Side-chain substitutions in a minibinder against a NifU C-terminal domain

The target was a NIF system FeS cluster assembly NifU C-terminal domain-containing protein from the Terrabacteria group: MLLGMFEEPRIHRVEVSFVGTPPARRVERASGVSEVVIEGSTLRCLVCGSFQPFIEALGGHEVVDLTSVPVLSPARRTSPPVPRSGGDDDT

The starting design was a 79-residue minibinder: PSLAKRFYFYISRIKLSAKALLNLFYLFFEENKEEEGFKEELEELGEYLREFFEKNSEFSPEEIASFWPNYEYYLKQLQ

Structure prediction before any mutation:
């Protein structure tokens, strides 16, 4: 399935430091979140798309620090997957 | 509810340091800066945050003083 070249998802790597136990399960369930890792009171994950479900998942917790950096995704190949068109762009 | 009201609601449910609050604001700004009417949303959010800082004595005057220049810098980027 190709999400086309019109929609490049934004992906951010996020790290959150908590007071106490991170809300791992709520964060794992939040839309757009993946690759959740807990190390003590620190949670790391990837957030694809909107941050609002992620922020909502932090409710009721105490957050000492939060950082995010954009992730450079591998370029989405817009070459048709195989296909059939056979790359006839030899103008 | 307005975009500003929803964001304020979400962050008000989290006990945040001033540093974490600013970083969440940055994410909110980056996600929405191209939306029509976002400048008005930020002006509304700013009103909520001023009241929030007045009611929350856990923020030092230095933290509050450093927050607003960053907030206003981003607001200016919206024209």
């Amino acid at each position: 399935m190709l999400l086309g070249m019109f929609e490049e998802p934004r992906i951010h790597r996020v790290e959150v430091s908590f007071v106490g136990t991170p809300p791992a399960r709520r964060v794992e369930r939040a839309s757009g979140v993946s690759e959740v890792v807990i190390e003590g009171s620190t949670l790391r994950c990837l957030v694809c798309g909107s941050f609002q479900p992620f922020i909502e998942a932090l409710g009721g917790h105490e957050v000492v620090d939060l950082t995010s950096v954009p992730v450079l995704s591998p370029a989405r190949r817009t070459s048709p997957p195989v296909p059939r068109s056979g790359g006839d762009d030899d103008t | 509810p307005s975009l500003a009201k929803r964001f304020y609601f979400y962050i008000s449910r989290i006990k945040l340091s001033a540093k974490a609050l600013l970083n969440l604001f940055y994410l909110f700004f980056e996600e929405n800066k191209e939306e029509e009417g976002f400048k008005e949303e930020l002006e509304e959010l700013g009103e909520y945050l001023r009241e929030f800082f007045e009611k929350n004595s856990e923020f030092s005057p230095e933290e509050i003083a450093s927050f607003w220049p960053n907030y206003e810098y981003y607001l200016k980027q919206l024209q």

The site comprised a target helix bearing Phe51, Ile55 and Leu58, a loop, and a strand from Glu62 to Ser68. The binder set its first two helices against this surface and ran the loop between them along the strand. All structures and outcomes were computed, and none was tested experimentally. Each candidate was compared with the working design, the best at that point; substitutions always refer to the binder.

1. The first candidate was L3K+L16I. Leu3 had no steady target contact, while Leu16 rested on target Val63. The variant was predicted to be neither stronger nor weaker and was set aside. Ile16 still met Val63, suggesting tolerance of this isomer, although binder Ser17 lost a hydrogen bond.

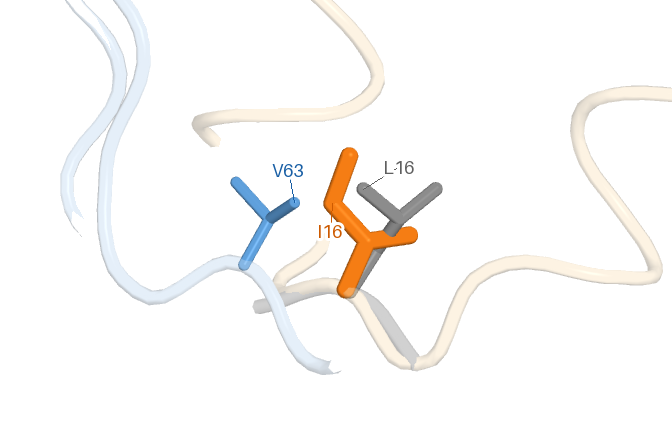
L16I beside target Val63, with the old side chain gray, the new one orange and target residues blue. Dashes in these pictures mark polar contacts in a single prediction; the text follows the consensus of the predictions, so the two can differ.

2. In K15R+L27M, loop residue Lys15 had hydrogen-bonded through its backbone to target His61 and Val63 and lain against Glu62; Leu27, in helix 2, had touched target Phe51. The pair improved predicted binding and became the working design. Arg15 added a salt bridge to Glu62, and the longer, flexible Met27 also reached target Leu66 and Ser68. Either could explain the gain.

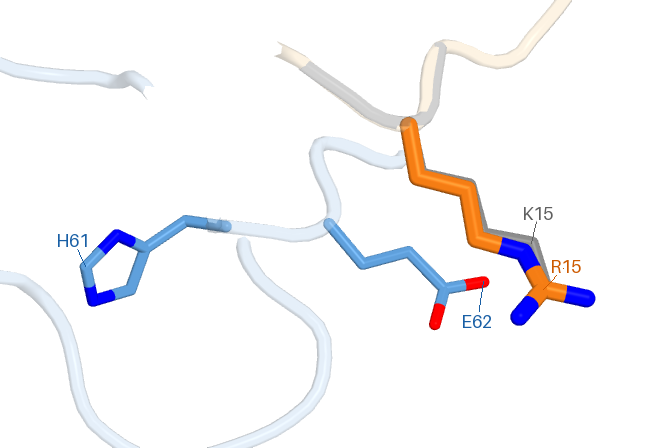
K15R with target His61 and Glu62.

3. Y10W+S66R replaced Tyr10, which lay in helix 1 against target Gln52 and Glu56, and binder Ser66, away from the interface. Predicted binding improved, and both were carried forward. Trp10 covered target Gln52 and Ile55, binder Arg6 hydrogen-bonded to Gln52, and binder Ile14 took up contact with Ile55 as binder Phe7 lost it. The larger ring plausibly helped, although it was not tested alone.

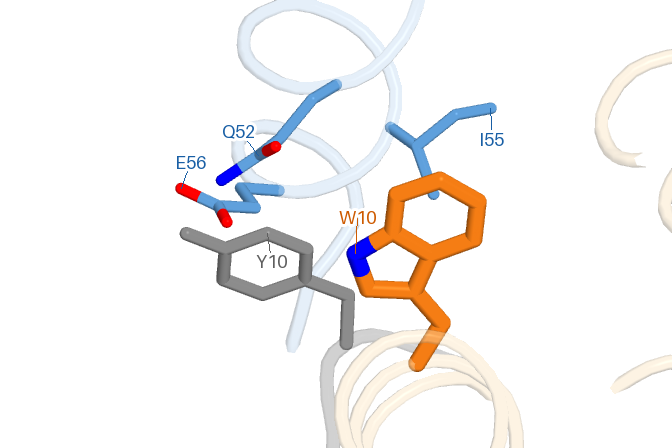
Y10W with target Gln52, Ile55 and Glu56.

4. I14T+E36P altered Ile14, a loop residue nestled against target Ile55, Leu58 and Val63, and the noncontacting Glu36. The candidate was a far weaker binder in the prediction. Thr14 retained only Val63, probably being too small and polar for this hydrophobic patch.

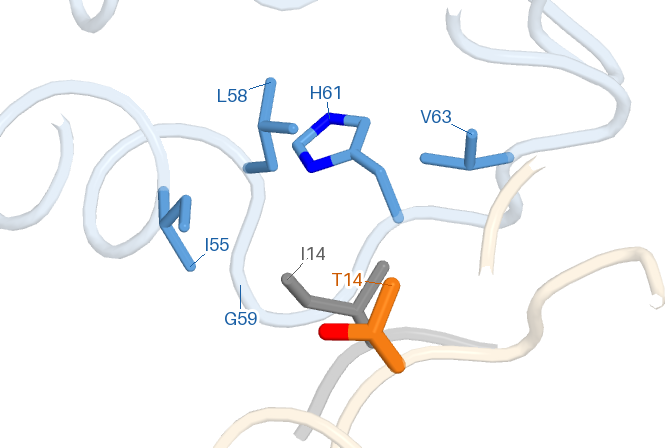
I14T with target Ile55, Leu58 and Val63.

5. F9R+I14T paired the same replacement of Ile14 with one at Phe9, which had no steady contact. These made the binder much worse in the model. Thr14 only grazed target His61 and Val63, and backbone hydrogen bonds to target Gly60 and His61 disappeared, suggesting that Ile14 also steadied the loop.

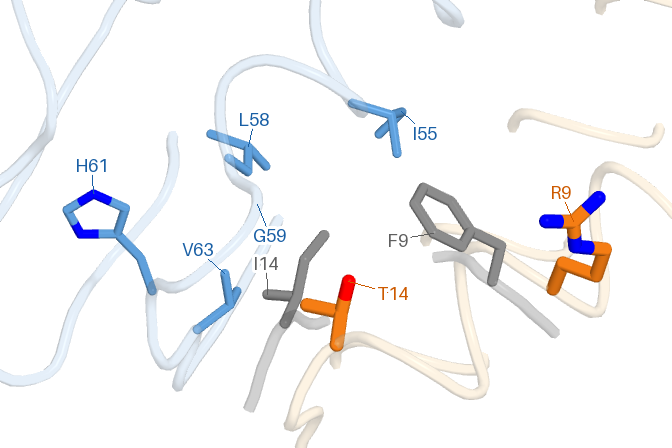
I14T and F9R, with target Ile55, Leu58, His61 and Val63.

6. I14T+E35V again replaced Ile14, now with the noncontacting Glu35. Predicted binding suffered greatly. Thr14 met only target Val63. Three large losses with different partners implicated their shared substitution, I14T.

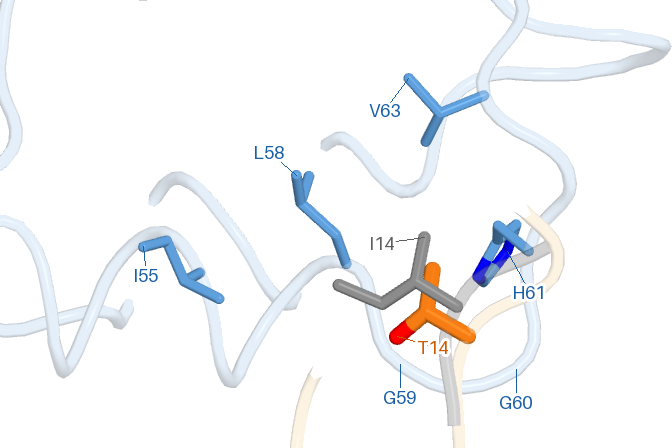
I14T against target Ile55, Leu58 and Val63.

7. R13E+M27I changed Arg13, whose backbone hydrogen-bonded to target Gly60, and Met27, which touched target Phe51, Leu66 and Ser68. The variant was computed to bind about equally and was not adopted. All these contacts survived; a backbone bond presumably depended little on side-chain charge.

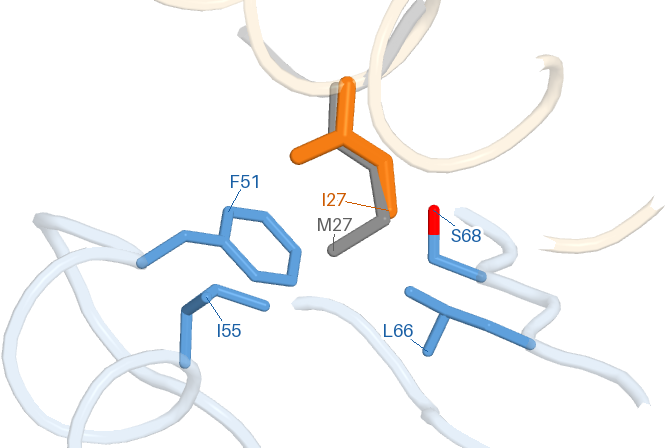
M27I with target Phe51, Leu66 and Ser68.

8. I14V+L24F shortened Ile14 at its hydrophobic patch and enlarged Leu24, which met target Ile55 and Leu66 from helix 2. The pair greatly weakened modelled binding. Val14 lost Ile55 and Phe24 lost Leu66, suggesting that shape mattered as well as hydrophobicity.

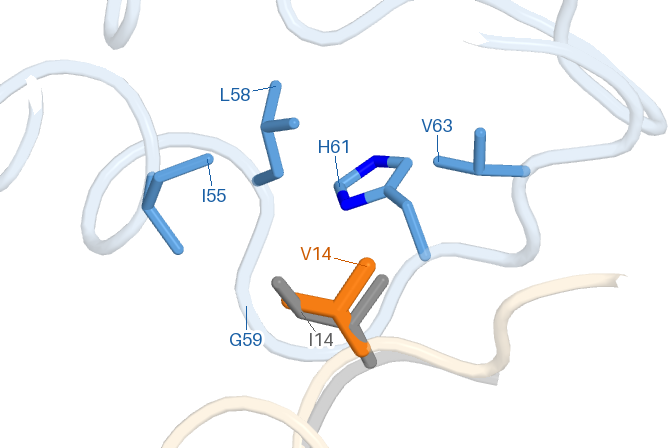
I14V with target Ile55, Leu58 and Val63.

9. L24F+E31N combined that change at Leu24 with one at Glu31, which hydrogen-bonded to target Ser50 and the Phe51 backbone. Predicted binding fell sharply. Phe24 again missed target Leu66, and the shorter, neutral Asn31 held no steady contact. Either loss could have contributed.

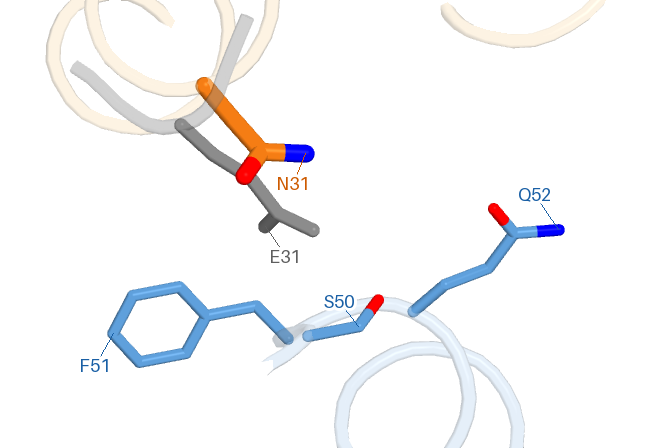
E31N with target Ser50 and Phe51.

10. F25L+M27I replaced the noncontacting Phe25 and, again, Met27 beside target Phe51, Leu66 and Ser68. This candidate was the weaker predicted binder. Both Ile27 and binder Leu24 lost Leu66. Since M27I had been tolerated in candidate 7, F25L may have disturbed the seating of helix 2.

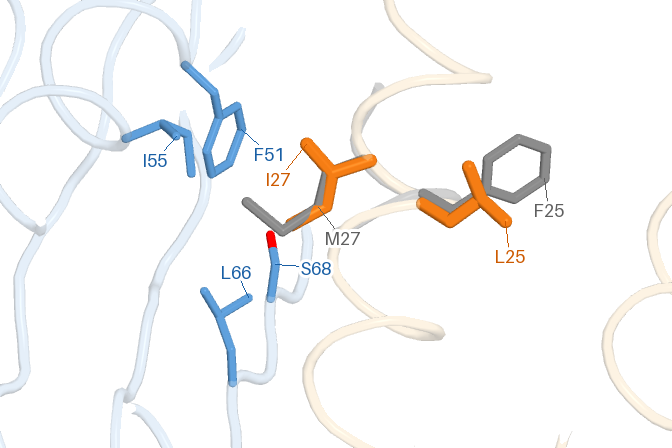
M27I and F25L, with target Phe51, Leu66 and Ser68.

11. K19R+E31D conserved the charges of Lys19, which leaned on and salt-bridged target Asp65, and Glu31, bonded to target Ser50 and Phe51. The substitutions worsened computed binding. These polar bonds persisted, but Arg19 no longer nestled against Asp65, and binder Arg6 and Trp10 left target Gln52. Altered side-chain lengths may have shifted the binder.

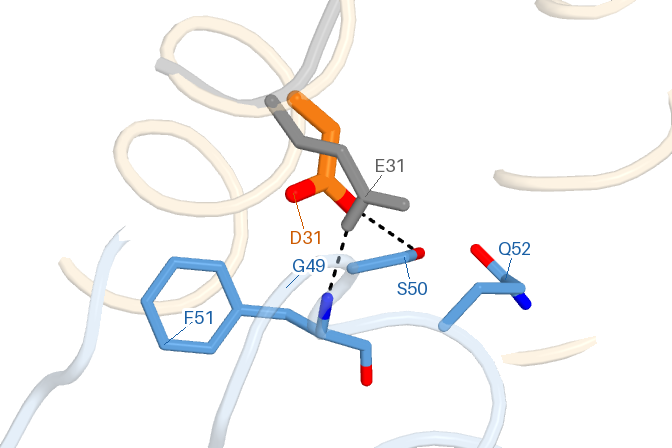
E31D with target Ser50 and Phe51, the old binder superimposed on the new pose.

12. K19P+M27F replaced Lys19, partner of target Asp65, and Met27 beside target Phe51. Predicted binding deteriorated severely. Phe27 kept the methionine's contacts, but Pro19 made none, and binder Arg15 lost its salt bridge. Proline, lacking both charge and a backbone hydrogen-bond donor, was the likelier cause.

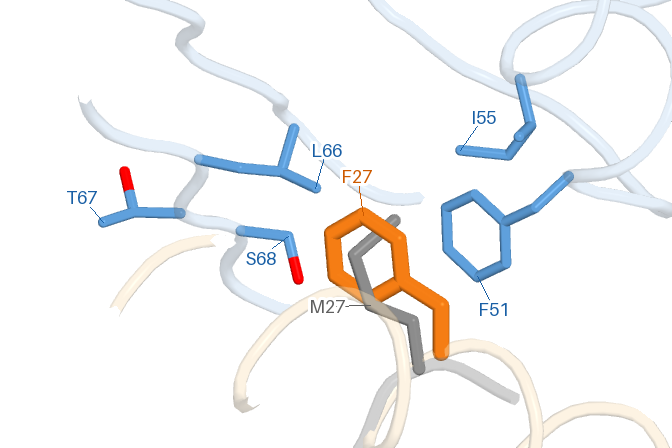
M27F with target Phe51, Leu66 and Ser68.

13. R13Q+L16I revisited Arg13, backbone-bonded to target Gly60, and Leu16, on target Val63. The variant was expected to bind far more weakly. Gln13 kept the bond, but Ile16 scarcely reached Val63 and binder Ile14 lost target Ile55. Both positions had tolerated change before, and the contacts did not fully explain so large a drop.

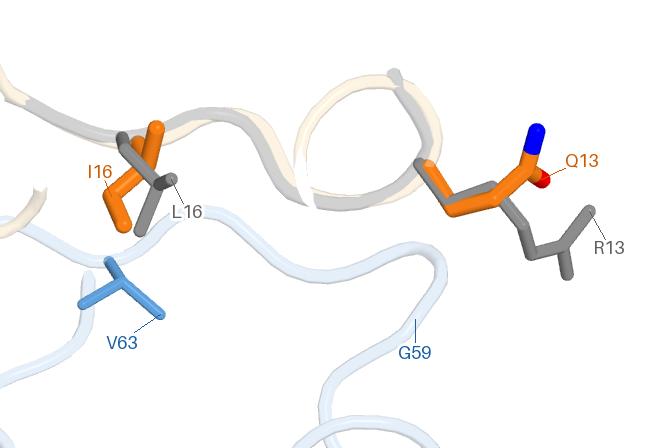
R13Q and L16I with target Gly59 and Val63.

14. I14M+R15S changed Ile14, on the hydrophobic patch, and Arg15, salt-bridged to target Glu62. Together they made predicted binding much poorer. Met14 touched only target Leu58, while Ser15 kept the backbone bonds without the salt bridge. Backbone pairing alone seemed insufficient.

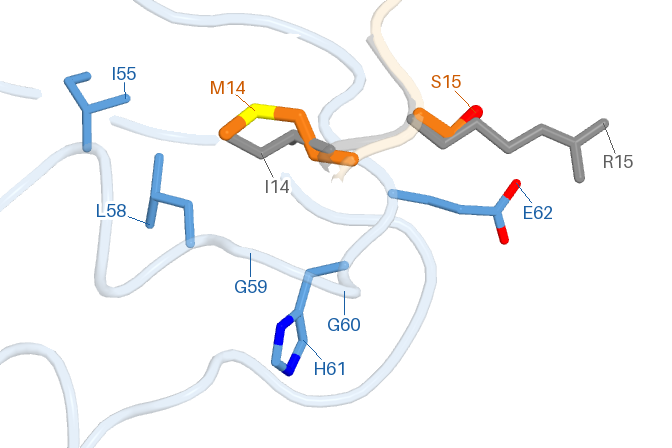
I14M and R15S with target Ile55, Leu58 and Glu62, the old binder superimposed on the new pose.

15. S17L+N23F replaced Ser17, hydrogen-bonded to the backbone of target Val63 and Val64, and Asn23, bonded to that of target Leu66. Modelled binding declined steeply, and the binder could not be placed with confidence. Neither new side chain could hydrogen-bond to the strand, a possible explanation.

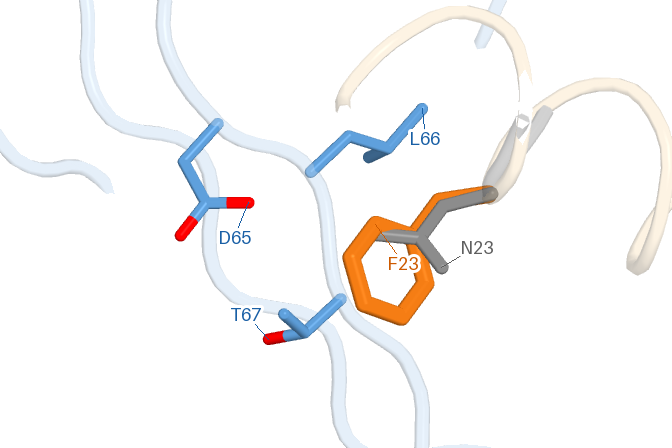
N23F with target Asp65, Leu66 and Thr67, the variant superimposed on the earlier design's pose.

16. I14F+E30D enlarged Ile14 at the patch and shortened Glu30, which only brushed target Arg10. The candidate was a far weaker predicted binder. Asp30 gained a salt bridge to Arg10, but Phe14 lost target Val63, and three backbone hydrogen bonds broke around the binder loop. The ring probably pushed the loop away.

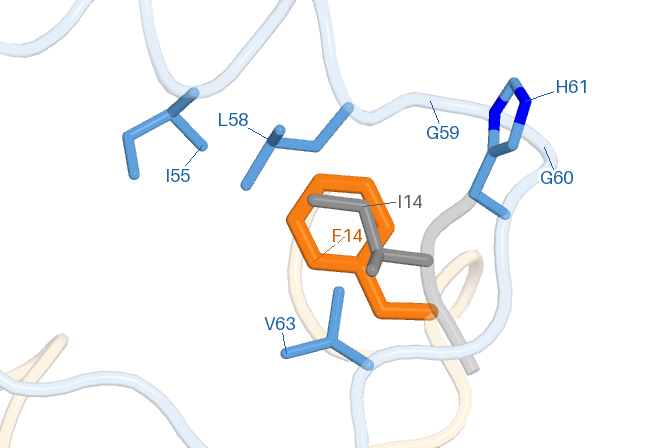
I14F with target Ile55, Leu58 and Val63.

17. I14D+M27W replaced two hydrophobic contacts, Ile14 near target Leu58 and Met27 near target Phe51. They made computed binding far worse, leaving no reliable pose. Burying a charge at position 14 was probably costly, and tryptophan may also have been too bulky.

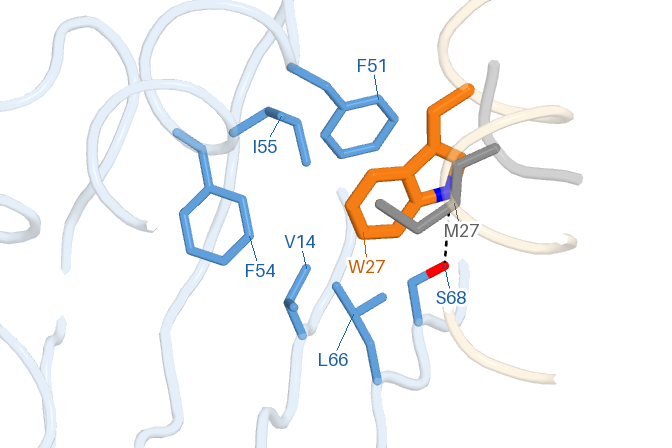
M27W with target Phe51, Ile55, Leu66 and Ser68.

18. K19H+N23F altered Lys19 and Asn23, the partners of target Asp65 and the Leu66 backbone. Predicted binding suffered greatly. His19 offered a hydrogen bond in place of the salt bridge, and Phe23 spread over target Leu66, Thr67 and Ser68 without bonding to the backbone. Binder Trp10 also left target Gln52 and Ile55. The added surface apparently could not offset these losses.

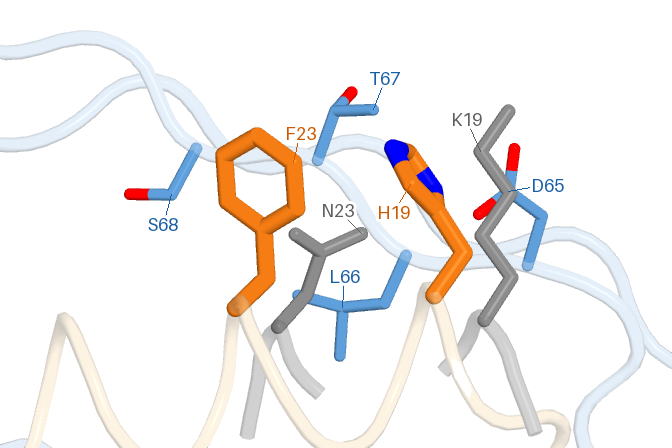
N23F and K19H with target Asp65, Leu66, Thr67 and Ser68.

The best design overall was candidate 3, carrying Y10W+K15R+L27M+S66R, with a confidently modelled interface and far better predicted binding than the start: PSLAKRFYFWISRIRLSAKALLNLFYMFFEENKEEEGFKEELEELGEYLREFFEKNSEFSPEEIARFWPNYEYYLKQLQ

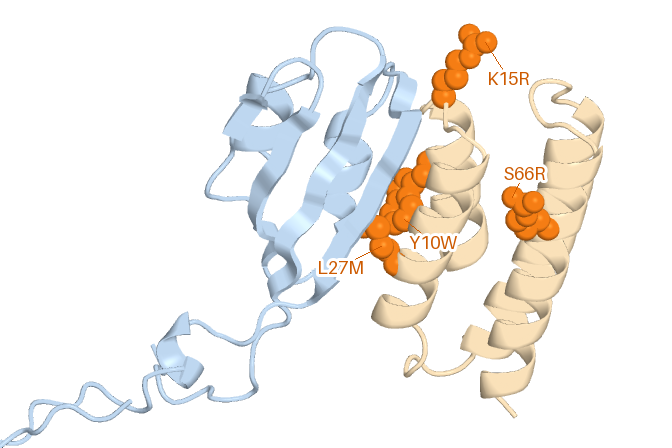
The final complex, with the target pale blue, the binder pale orange and side chains differing from the start as orange spheres.

The predictions favored a binder that paired its loop backbone with target Gly60, His61 and Val63 while covering the adjacent hydrophobic surface. Isoleucine at binder position 14 best fitted target Ile55, Leu58 and Val63; every candidate with a smaller, polar, charged, unbranched or aromatic replacement fared far worse. Leu24 and Met27 extended the cover toward target Phe51 and Leu66, and Trp10 lay over target Gln52 and Ile55.

Around this core, the predictions favored binder Arg15 and Lys19 opposite target Glu62 and Asp65, small polar Ser17 and Asn23 along the strand backbone, and Glu31 at target Ser50. They disfavored phenylalanine at binder positions 23 and 24, proline at 19, and shortening at 31. Because substitutions came in pairs, these individual preferences remained inferences.